User: The target is a DUF1858 domain-containing protein from Lactobacillaceae, and the stretch used here may be one domain of a longer protein. The binder is a nanobody, with residues numbered straight along the chain shown.
Target sequence: MSQKVIDFEVPIHQLAQEYPDFVDIMYSIGFTKIKVPGMLNTVGKIINLKKGSKAMGIPQDKIAQAFEERGYELKNYDQ
Starting nanobody, the first parent: QVQLVESGGGLVQPGRSLRLSCAASGYEDFDLGMAWYRQAPGKQRELVASIIFGVLTEYADSVKGRFTISRDNGKNTVYLQMNSLKPEDTAVYYCNVLPGRYWGQGTQVTVSS

Modelled complex:
């Protein structure tokens, strides 16, 4: 738990647990379903950012930019 | 009020196929996903297949290649095509609307010679 890294291949549930601002950032770029009660504890354990990007139609580079602006490094992005 | 009606279960011999249906009614905004679960006697309910955001399918390892989840275009109906059925697939199958945890009554699938 040392560096701020967004891994595009881990479940979004894990990212939301690790980073307090994850949910708000995703909401701000259009992933509004992330705040639906129970979403993270059900769907969020199944999908990662790559799957969520494809399913919601939010380009991965838009997600990447939002987290880079907040000082995050990225992993497994651009696959 | 959301209502879920499962159908299509039955008694079949090993190697045969069944197609389960789940019709959701009484609600309009269940676009997170739908899933099929199953529960065998004395076992915990387990996830079998899910279709998330209408497009993303996921399967339990024990059913991959044999079961297919799909959704009817323009309707709130989800199907589970079960091929190459095994005695281990014997269970009550439930559909569920994610994440609201609405459950139907289930449909019995029995695979026995």
């Amino acid at each position: 738990m040392s560096q701020k890294v967004i891994d595009f291949e881990v479940p979004i549930h894990q990212l939301a647990q690790e980073y307090p601002d994850f949910v708000d950032i995703m909401y701000s770029i259009g992933f509004t379903k992330i705040k639906v009660p129970g979403m993270l504890n059900t769907v969020g354990k199944i999908i990662n950012l790559k799957k969520g990007s494809k399913a919601m139609g939010i380009p991965q580079d838009k997600i990447a930019q939002a987290f880079e602006e907040r000082g995050y490094e990225l992993k497994n992005y651009d696959q | 009020q959301v209502q879920l009606v499962e159908s299509g279960g039955g008694l079949v011999q090993p190697g045969r196929s069944l197609r389960l249906s789940c019709a959701a009614s009484g609600y309009e905004d269940f676009d997170l996903g739908m899933a099929w679960y199953r529960q065998a006697p004395g076992k915990q309910r387990e996830l079998v297949a899910s279709i998330i955001f209408g497009v993303l399918t996921e399967y339990a390892d024990s059913v991959k290649g044999r079961f297919t989840i799909s959704r009817d275009n323009g309707k709130n109906t989800v199907y589970l095509q079960m091929n190459s059925l095994k005695p281990e697939d014997t269970a009550v199958y439930y559909c569920n609307v994610l994440p609201g945890r609405y459950w139907g009554q289930g449909t019995q699938v029995t695979v026995s010679s």
Which part of the target is in play, and how does the parent sit on it?

Advisor: The site is a largely nonpolar patch edged with lysines. Helices supply K33, M39, T42, V43, I46, K51, K54, A55 and M56; loops add F31, V36, P37, I47 and G57. Every structure here is modelled, and every verdict on binding comes from computed interface scores, not from experiment.

In the parent, CDR2 does much of the work. F53 reaches target F31, K33, M39, I47, A55 and M56, while I52 covers V43, I46 and I47. V55 touches A55, and L56 lies on I47 and K51. Two acids pair with lysines: D31 in CDR1 with K33, and E58 in CDR2 with K51. L32 in CDR1 covers K33 and V36. In CDR3, L98 meets V43 and P99 meets G38 and T42.

User: Take F53 in CDR2. What does F53->Y do?

Advisor: This candidate is predicted to bind more weakly, so the parent stays. F53 touches six target residues, most of them nonpolar. The model of Y53 isn't reliable enough to read its contacts, but the mutation adds only a hydroxyl, so the likely cost is a polar group placed among nonpolar neighbors.

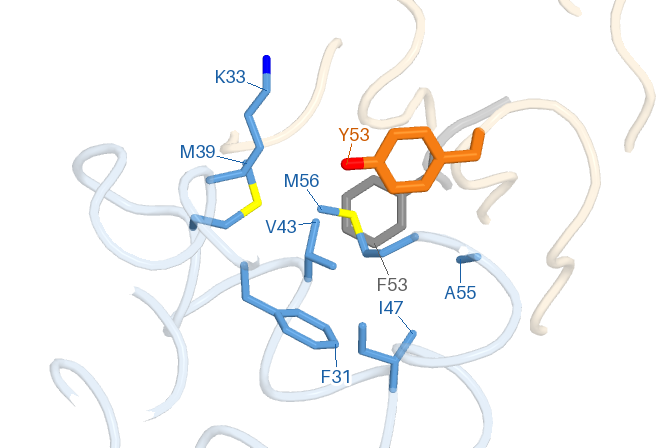
F53->Y, with the old side chain in gray, the new one in orange and target residues including F31, M39 and M56 in blue. These views use one predicted model apiece and draw its polar contacts as dashes; only those that persist from model to model count as bonds in the text.

User: And L98->M in CDR3?

Advisor: It scores level with the parent, which is kept. L98 rests on target V43. M98 has no dependable modelled position, but swapping one flexible nonpolar side chain for another of similar size is a mild change, which may be why little shifts.

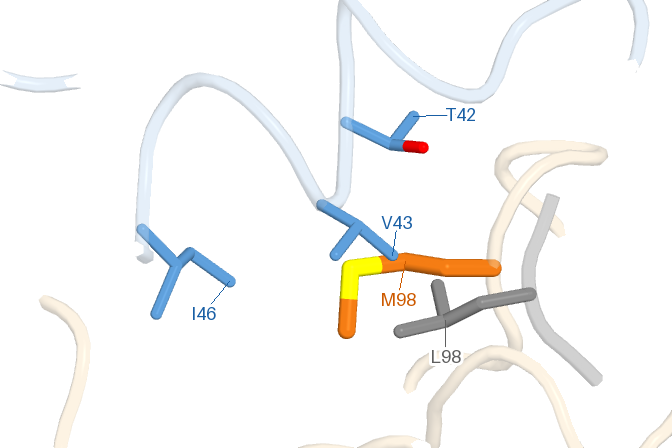
L98->M beside target T42, V43 and I46.

User: The next candidate combines I52->L and F53->W in CDR2 with P99->L in CDR3. How does it fare?

Advisor: It scores below the parent and is dropped. I52 had covered V43, I46 and I47, F53 its six residues, and P99 had touched G38 and T42. None of the replacements is placed with confidence. All three stay nonpolar, so polarity isn't the problem; size or shape might be, but the set can't show which mutation hurts.

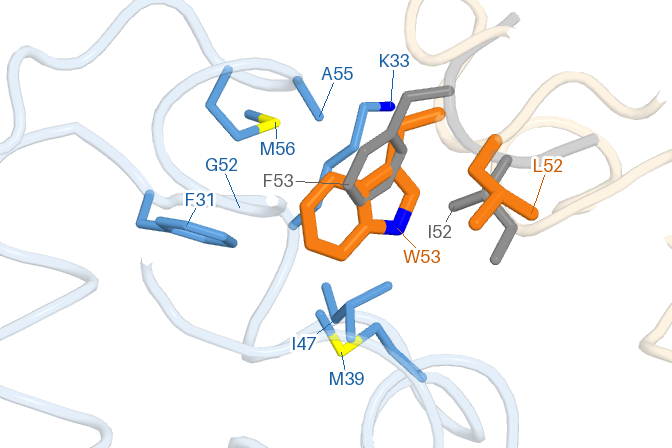
F53->W and I52->L near target F31, K33, M39, I47, G52, A55 and M56.

User: What about D29->W and G33->Y in CDR1, together with V55->W in CDR2?

Advisor: Together they are predicted to be helpful, and this candidate becomes the parent. D29 and G33 had no steady contact with the target; now W29 covers V36, and Y33 covers V43 and I46. V55 touched only A55, whereas W55 also reaches K54, and its side chain hydrogen-bonds to the backbone of A55. Some older contacts go, including I52 with V43 and L56 with I47 and K51, though L56 now meets K54. The large aromatic rings probably bury more nonpolar surface, but the gain belongs to the trio.

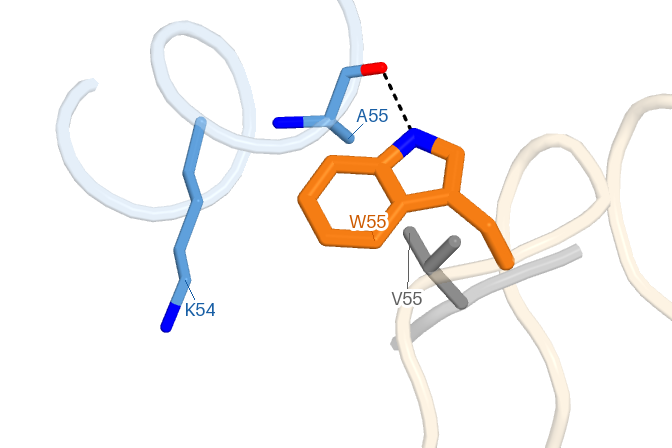
V55->W beside target K54 and A55.

User: On that new parent, try L32->F and Y33->R in CDR1 with L56->I in CDR2.

Advisor: That candidate scores far below the parent. L32 had covered K33 and V36, Y33 had covered V43 and I46, and L56 had touched K54. No trustworthy contacts can be given for the new residues. R33 would bring a positive charge to a nonpolar spot at a site already rich in lysines, a plausible cause of trouble, though the other two mutations may share it.

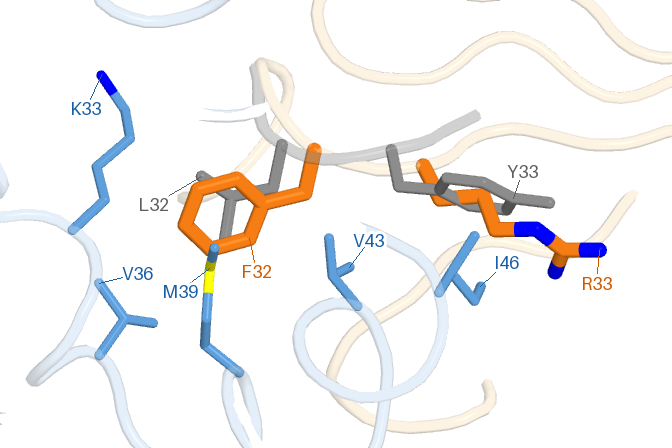
L32->F and Y33->R near target K33, V36, M39, V43 and I46.

User: Suppose instead L32->Q, F53->L and P99->R, one in each CDR.

Advisor: Binding is predicted to be much weaker, and the parent holds. It had L32 on K33 and V36, F53 on K33, M39, A55 and M56, and P99 on G38 and T42. The new side chains can't be placed reliably. Q32 puts a polar group over V36, and R99 adds positive charge near the lysines; either could hurt, but nothing here separates them from F53->L.

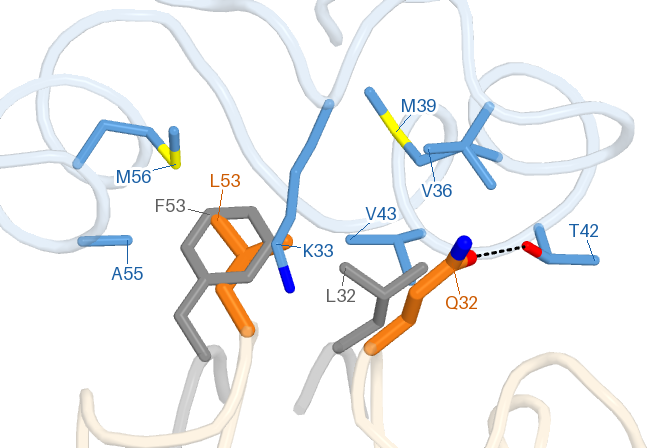
F53->L and L32->Q near target K33, V36, M39, T42, V43, A55 and M56.

User: A single mutation now: I52->E in CDR2.

Advisor: Strongly harmful, by prediction, and here one mutation carries all the blame. I52 sits on target I47 in the parent. E52 has no confident placement, but a charged side chain is a poor substitute for a nonpolar one beside isoleucine. K51 lies nearby, yet any attraction to it evidently doesn't make up the loss.

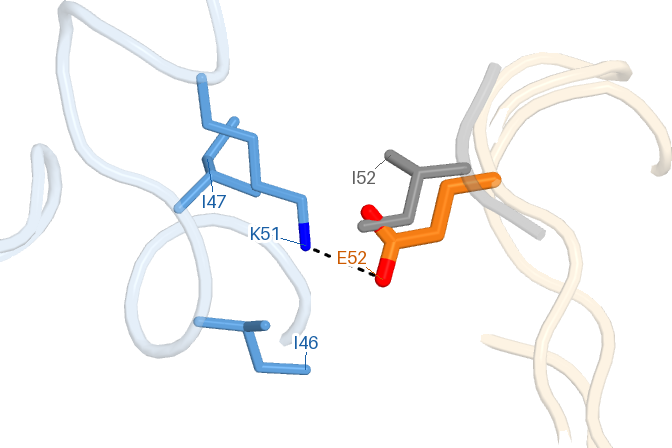
I52->E near target I46, I47 and K51.

User: How about L32->P, F53->L and P99->K?

Advisor: This one also falls far below the parent. The contacts at stake are L32 with K33 and V36, F53 with K33, M39, A55 and M56, and P99 with G38 and T42. The mutant side chains aren't confidently modelled. Proline may disturb the CDR1 loop, and K99 adds another positive charge, but the three effects can't be told apart.

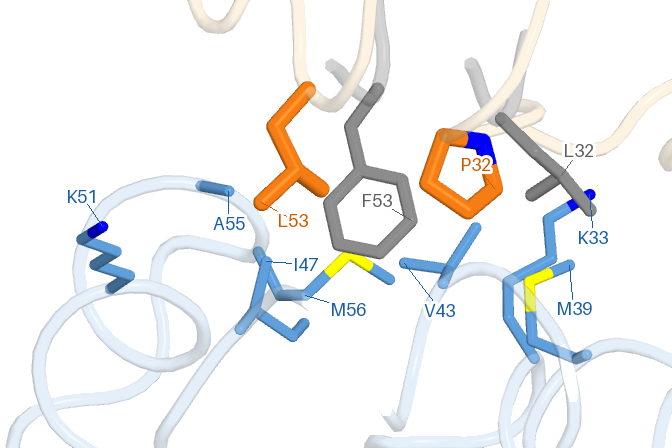
F53->L and L32->P near target K33, M39, V43, I47, K51, A55 and M56.

User: And P99->V alone, in CDR3?

Advisor: It is predicted to bind more tightly and becomes the parent. P99 touched G38 and T42; V99 touches T42, V43 and I46. A medium-sized nonpolar side chain plausibly suits that surface better. Elsewhere, the side chain of Y27 gains a hydrogen bond to the backbone of P37, D31 regains its salt bridge with K33, and L32 reaches M39. In exchange, L98 leaves V43, and R101 loses its contact with T42 and its hydrogen bond to the backbone of N41.

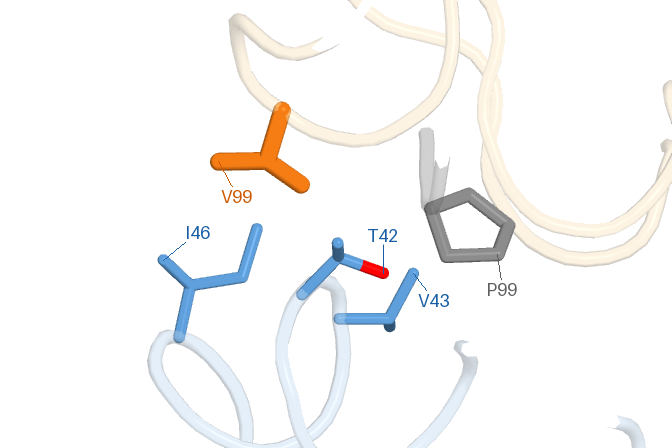
P99->V near target T42, V43 and I46, with the old binder laid onto the new pose.

User: From there, D31->H and L32->V in CDR1, plus R101->T in CDR3?

Advisor: The candidate scores below the parent, so none of the three is kept. D31 had a salt bridge with K33, while H31 only grazes that lysine. V32 keeps V36 and M39 and adds V43, but gives up K33. R101 and T101 both make only slight contact with T42. Losing the acid opposite K33 is the likeliest cost, though the mutations weren't separated.

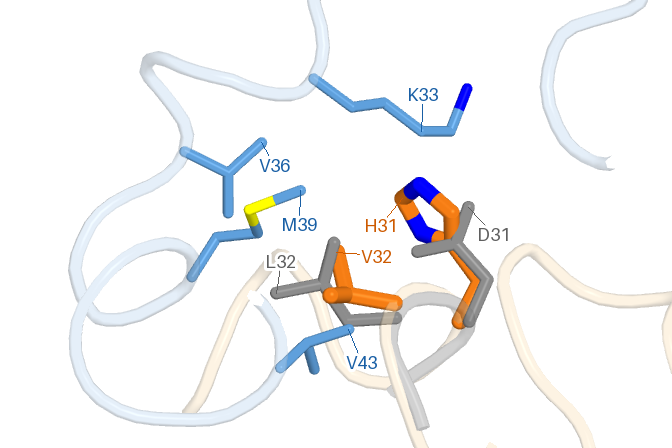
L32->V and D31->H near target K33, V36, M39 and V43.

User: Now W29->N in CDR1, W55->G in CDR2 and V99->L in CDR3.

Advisor: No real change: the candidate scores about even with the parent, which stays. That is surprising, because G55 and L99 have no steady contact, while W55 had covered K54 and A55 and V99 had covered T42, V43 and I46. N29 still touches V36, as W29 did. F53 gains M39 and I47, which may offset part of the loss, but the contacts don't fully explain the tie.

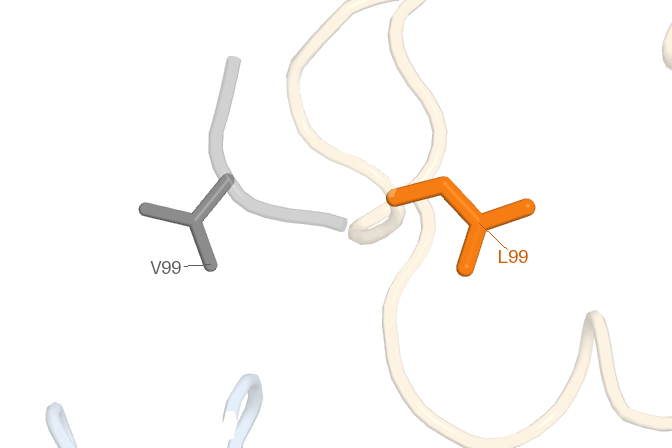
V99->L with the old binder laid onto the new pose, where no target residue is close enough to be drawn.

User: What if L32->F, F53->L and L56->E come together?

Advisor: They score far below the parent. L32 had covered K33, V36 and M39; F53 had covered F31, K33, V43, A55 and M56; L56 had covered K51, K54 and A55. The replacements lack a dependable pose. E56 might have been expected to attract the two lysines, so charge alone doesn't account for the result, and the cause stays open.

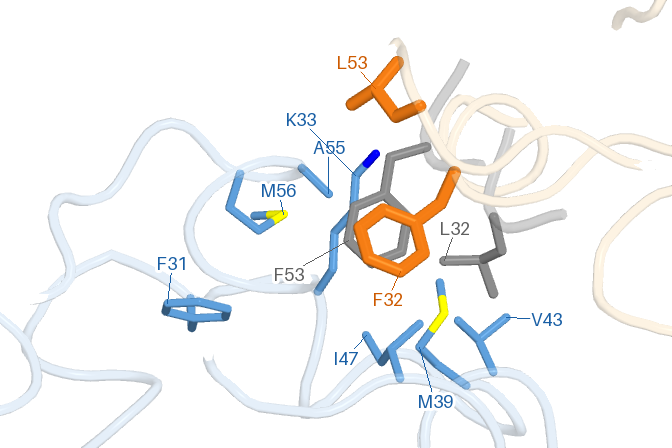
L32->F and F53->L near target F31, K33, M39, V43, I47, A55 and M56.

User: Keep F53->L, but pair it with W55->V and V99->G.

Advisor: Much weaker binding is predicted, and the parent remains. This time the contacts can be read. L53 still covers F31, V43, A55 and M56, and its backbone hydrogen-bonds to K33. V55 keeps A55 but loses K54 and the side-chain hydrogen bond. G99 merely brushes I46, where V99 had covered T42, V43 and I46. Loss of side-chain bulk at 55 and 99 probably matters more than the change at 53.

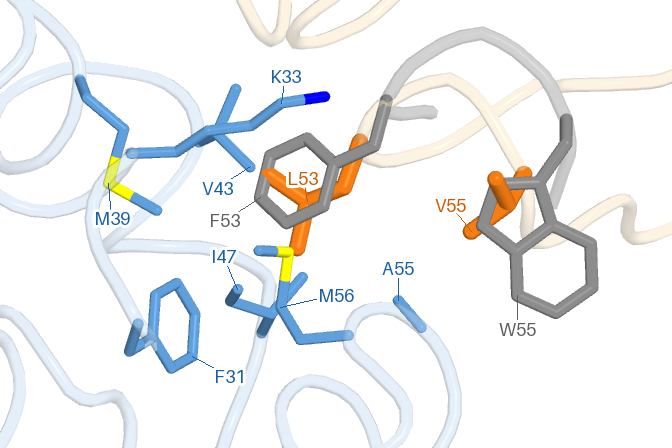
F53->L and W55->V near target F31, K33, M39, V43, I47, A55 and M56.

User: And F53->L with W55->F and L98->I?

Advisor: Predicted to be harmful, so the parent is unchanged. L53 covers F31, M39, V43, A55 and M56, again with a backbone hydrogen bond to K33. F55 holds A55 but drops K54 and the hydrogen bond W55 made, which phenylalanine's side chain cannot form. I98 meets T42 only lightly, and Y27 loses its bond to P37. The loss at 55 may contribute, but the trio can't prove it.

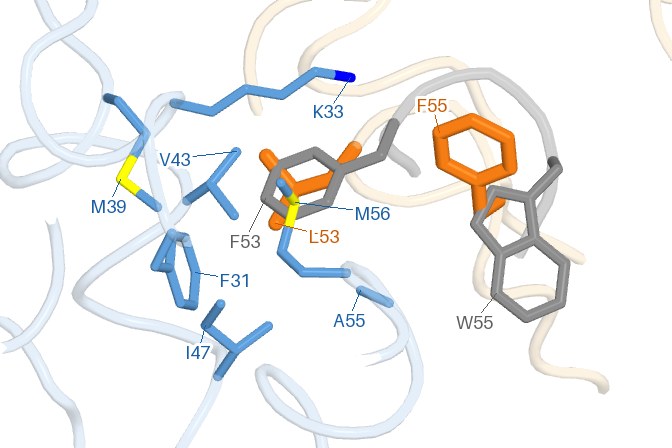
F53->L and W55->F near target F31, K33, M39, V43, I47, A55 and M56.

User: Next, E28->T and W29->Y in CDR1, with V99->F in CDR3.

Advisor: The candidate scores far below the parent. E28 had no steady contact, W29 lay on V36, and V99 on T42, V43 and I46. With no reliable placement for the new residues, the contacts don't say why. F99 may be too bulky for the space V99 fills, but that is only a guess.

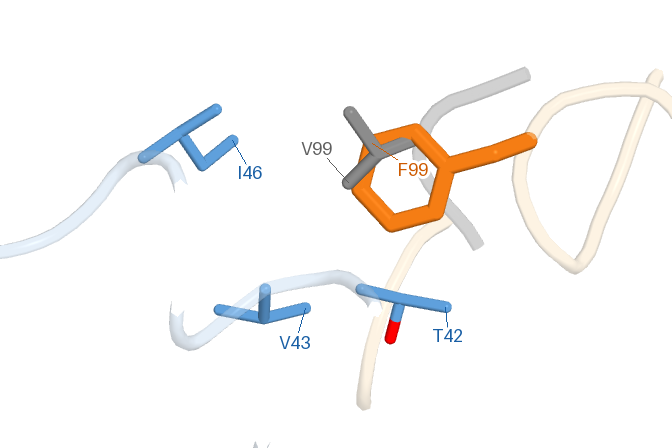
V99->F near target T42, V43 and I46.

User: Now F53->L and G54->K in CDR2, with L98->G in CDR3.

Advisor: This set scores above the parent and replaces it. L53 keeps F31, K33, A55 and M56 but gives up V43. G54 had no steady contact; K54 touches M56, and its backbone hydrogen-bonds with that of target A55. W55 makes a backbone pairing with A55 too and reaches M56, though it loses target K54 and its side-chain hydrogen bond. I52 regains I47. G98 scarcely meets T42, and Y27 loses its bond to P37. The added backbone bonds may outweigh these losses, but credit goes to the set.

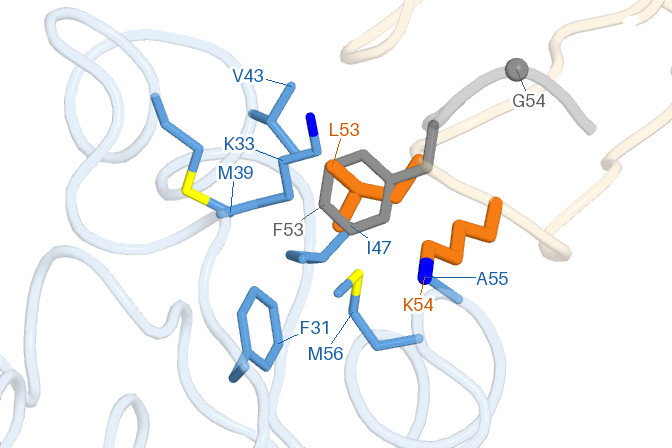
F53->L and G54->K near target F31, K33, M39, V43, I47, A55 and M56.

User: On this parent, W29->F and M34->V in CDR1, with T57->I in CDR2?

Advisor: It is predicted to bind more tightly, and all three mutations are carried forward. F29 holds the same V36 and P37 that W29 did, so an aromatic ring stays on that nonpolar spot. Neither 34 nor 57 has steady target contact before or after, and L32 even loses K33. The contacts don't explain the gain.

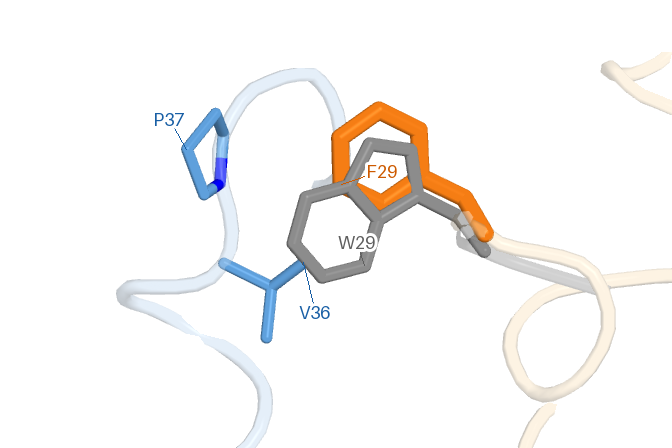
W29->F beside target V36 and P37.

User: Where does that leave the design compared with the start?

Advisor: This parent is the best of all the candidates, predicted to bind far more tightly than the starting nanobody, with a confidently modelled interface.
Final nanobody: QVQLVESGGGLVQPGRSLRLSCAASGYEFFDLYVAWYRQAPGKQRELVASIILKWLIEYADSVKGRFTISRDNGKNTVYLQMNSLKPEDTAVYYCNVGVGRYWGQGTQVTVSS

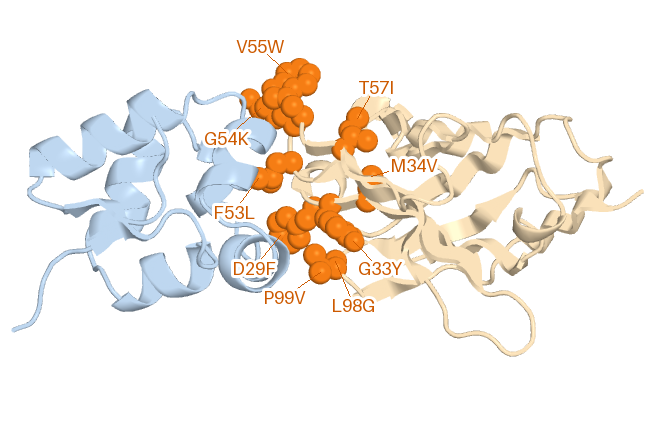
The whole final complex, target in pale blue and binder in pale orange, with side chains that differ from the start as orange spheres.

User: So what does this target want from a binder?

Advisor: The predictions favor a nonpolar core with acids facing the lysines.

In CDR2, position 52 wants a nonpolar side chain against I47; glutamate alone is strongly harmful. Position 53 should also be nonpolar, in the pocket formed by F31, K33, M39, V43, A55 and M56. Tyrosine alone is harmful there, while leucine appears in both failed sets and a successful one, so its neighbors matter. W55 and K54 come with improved sets and pair with the backbone of A55, but G55 once appears in a set that breaks even, so W55 isn't proven essential. L56 covers K51, K54 and A55, and both sets that change it fare badly.

In CDR3, valine at 99 is the best-supported choice, helpful on its own against T42, V43 and I46. Glycine and phenylalanine there appear only in failed sets. Position 98 looks tolerant.

In CDR1, keep D31 opposite K33, just as E58 in CDR2 faces K51, although E58 was never varied. Leucine at 32 is favored over V36 and M39, since every set replacing it scores lower. Tyrosine at 33 suits I46, and tryptophan or phenylalanine at 29 suits V36 and P37, though these gains came in groups.

Avoid charge or added polarity in the nonpolar core, and be wary of extra positive charge near the lysines; K54 shows that this is not an absolute rule.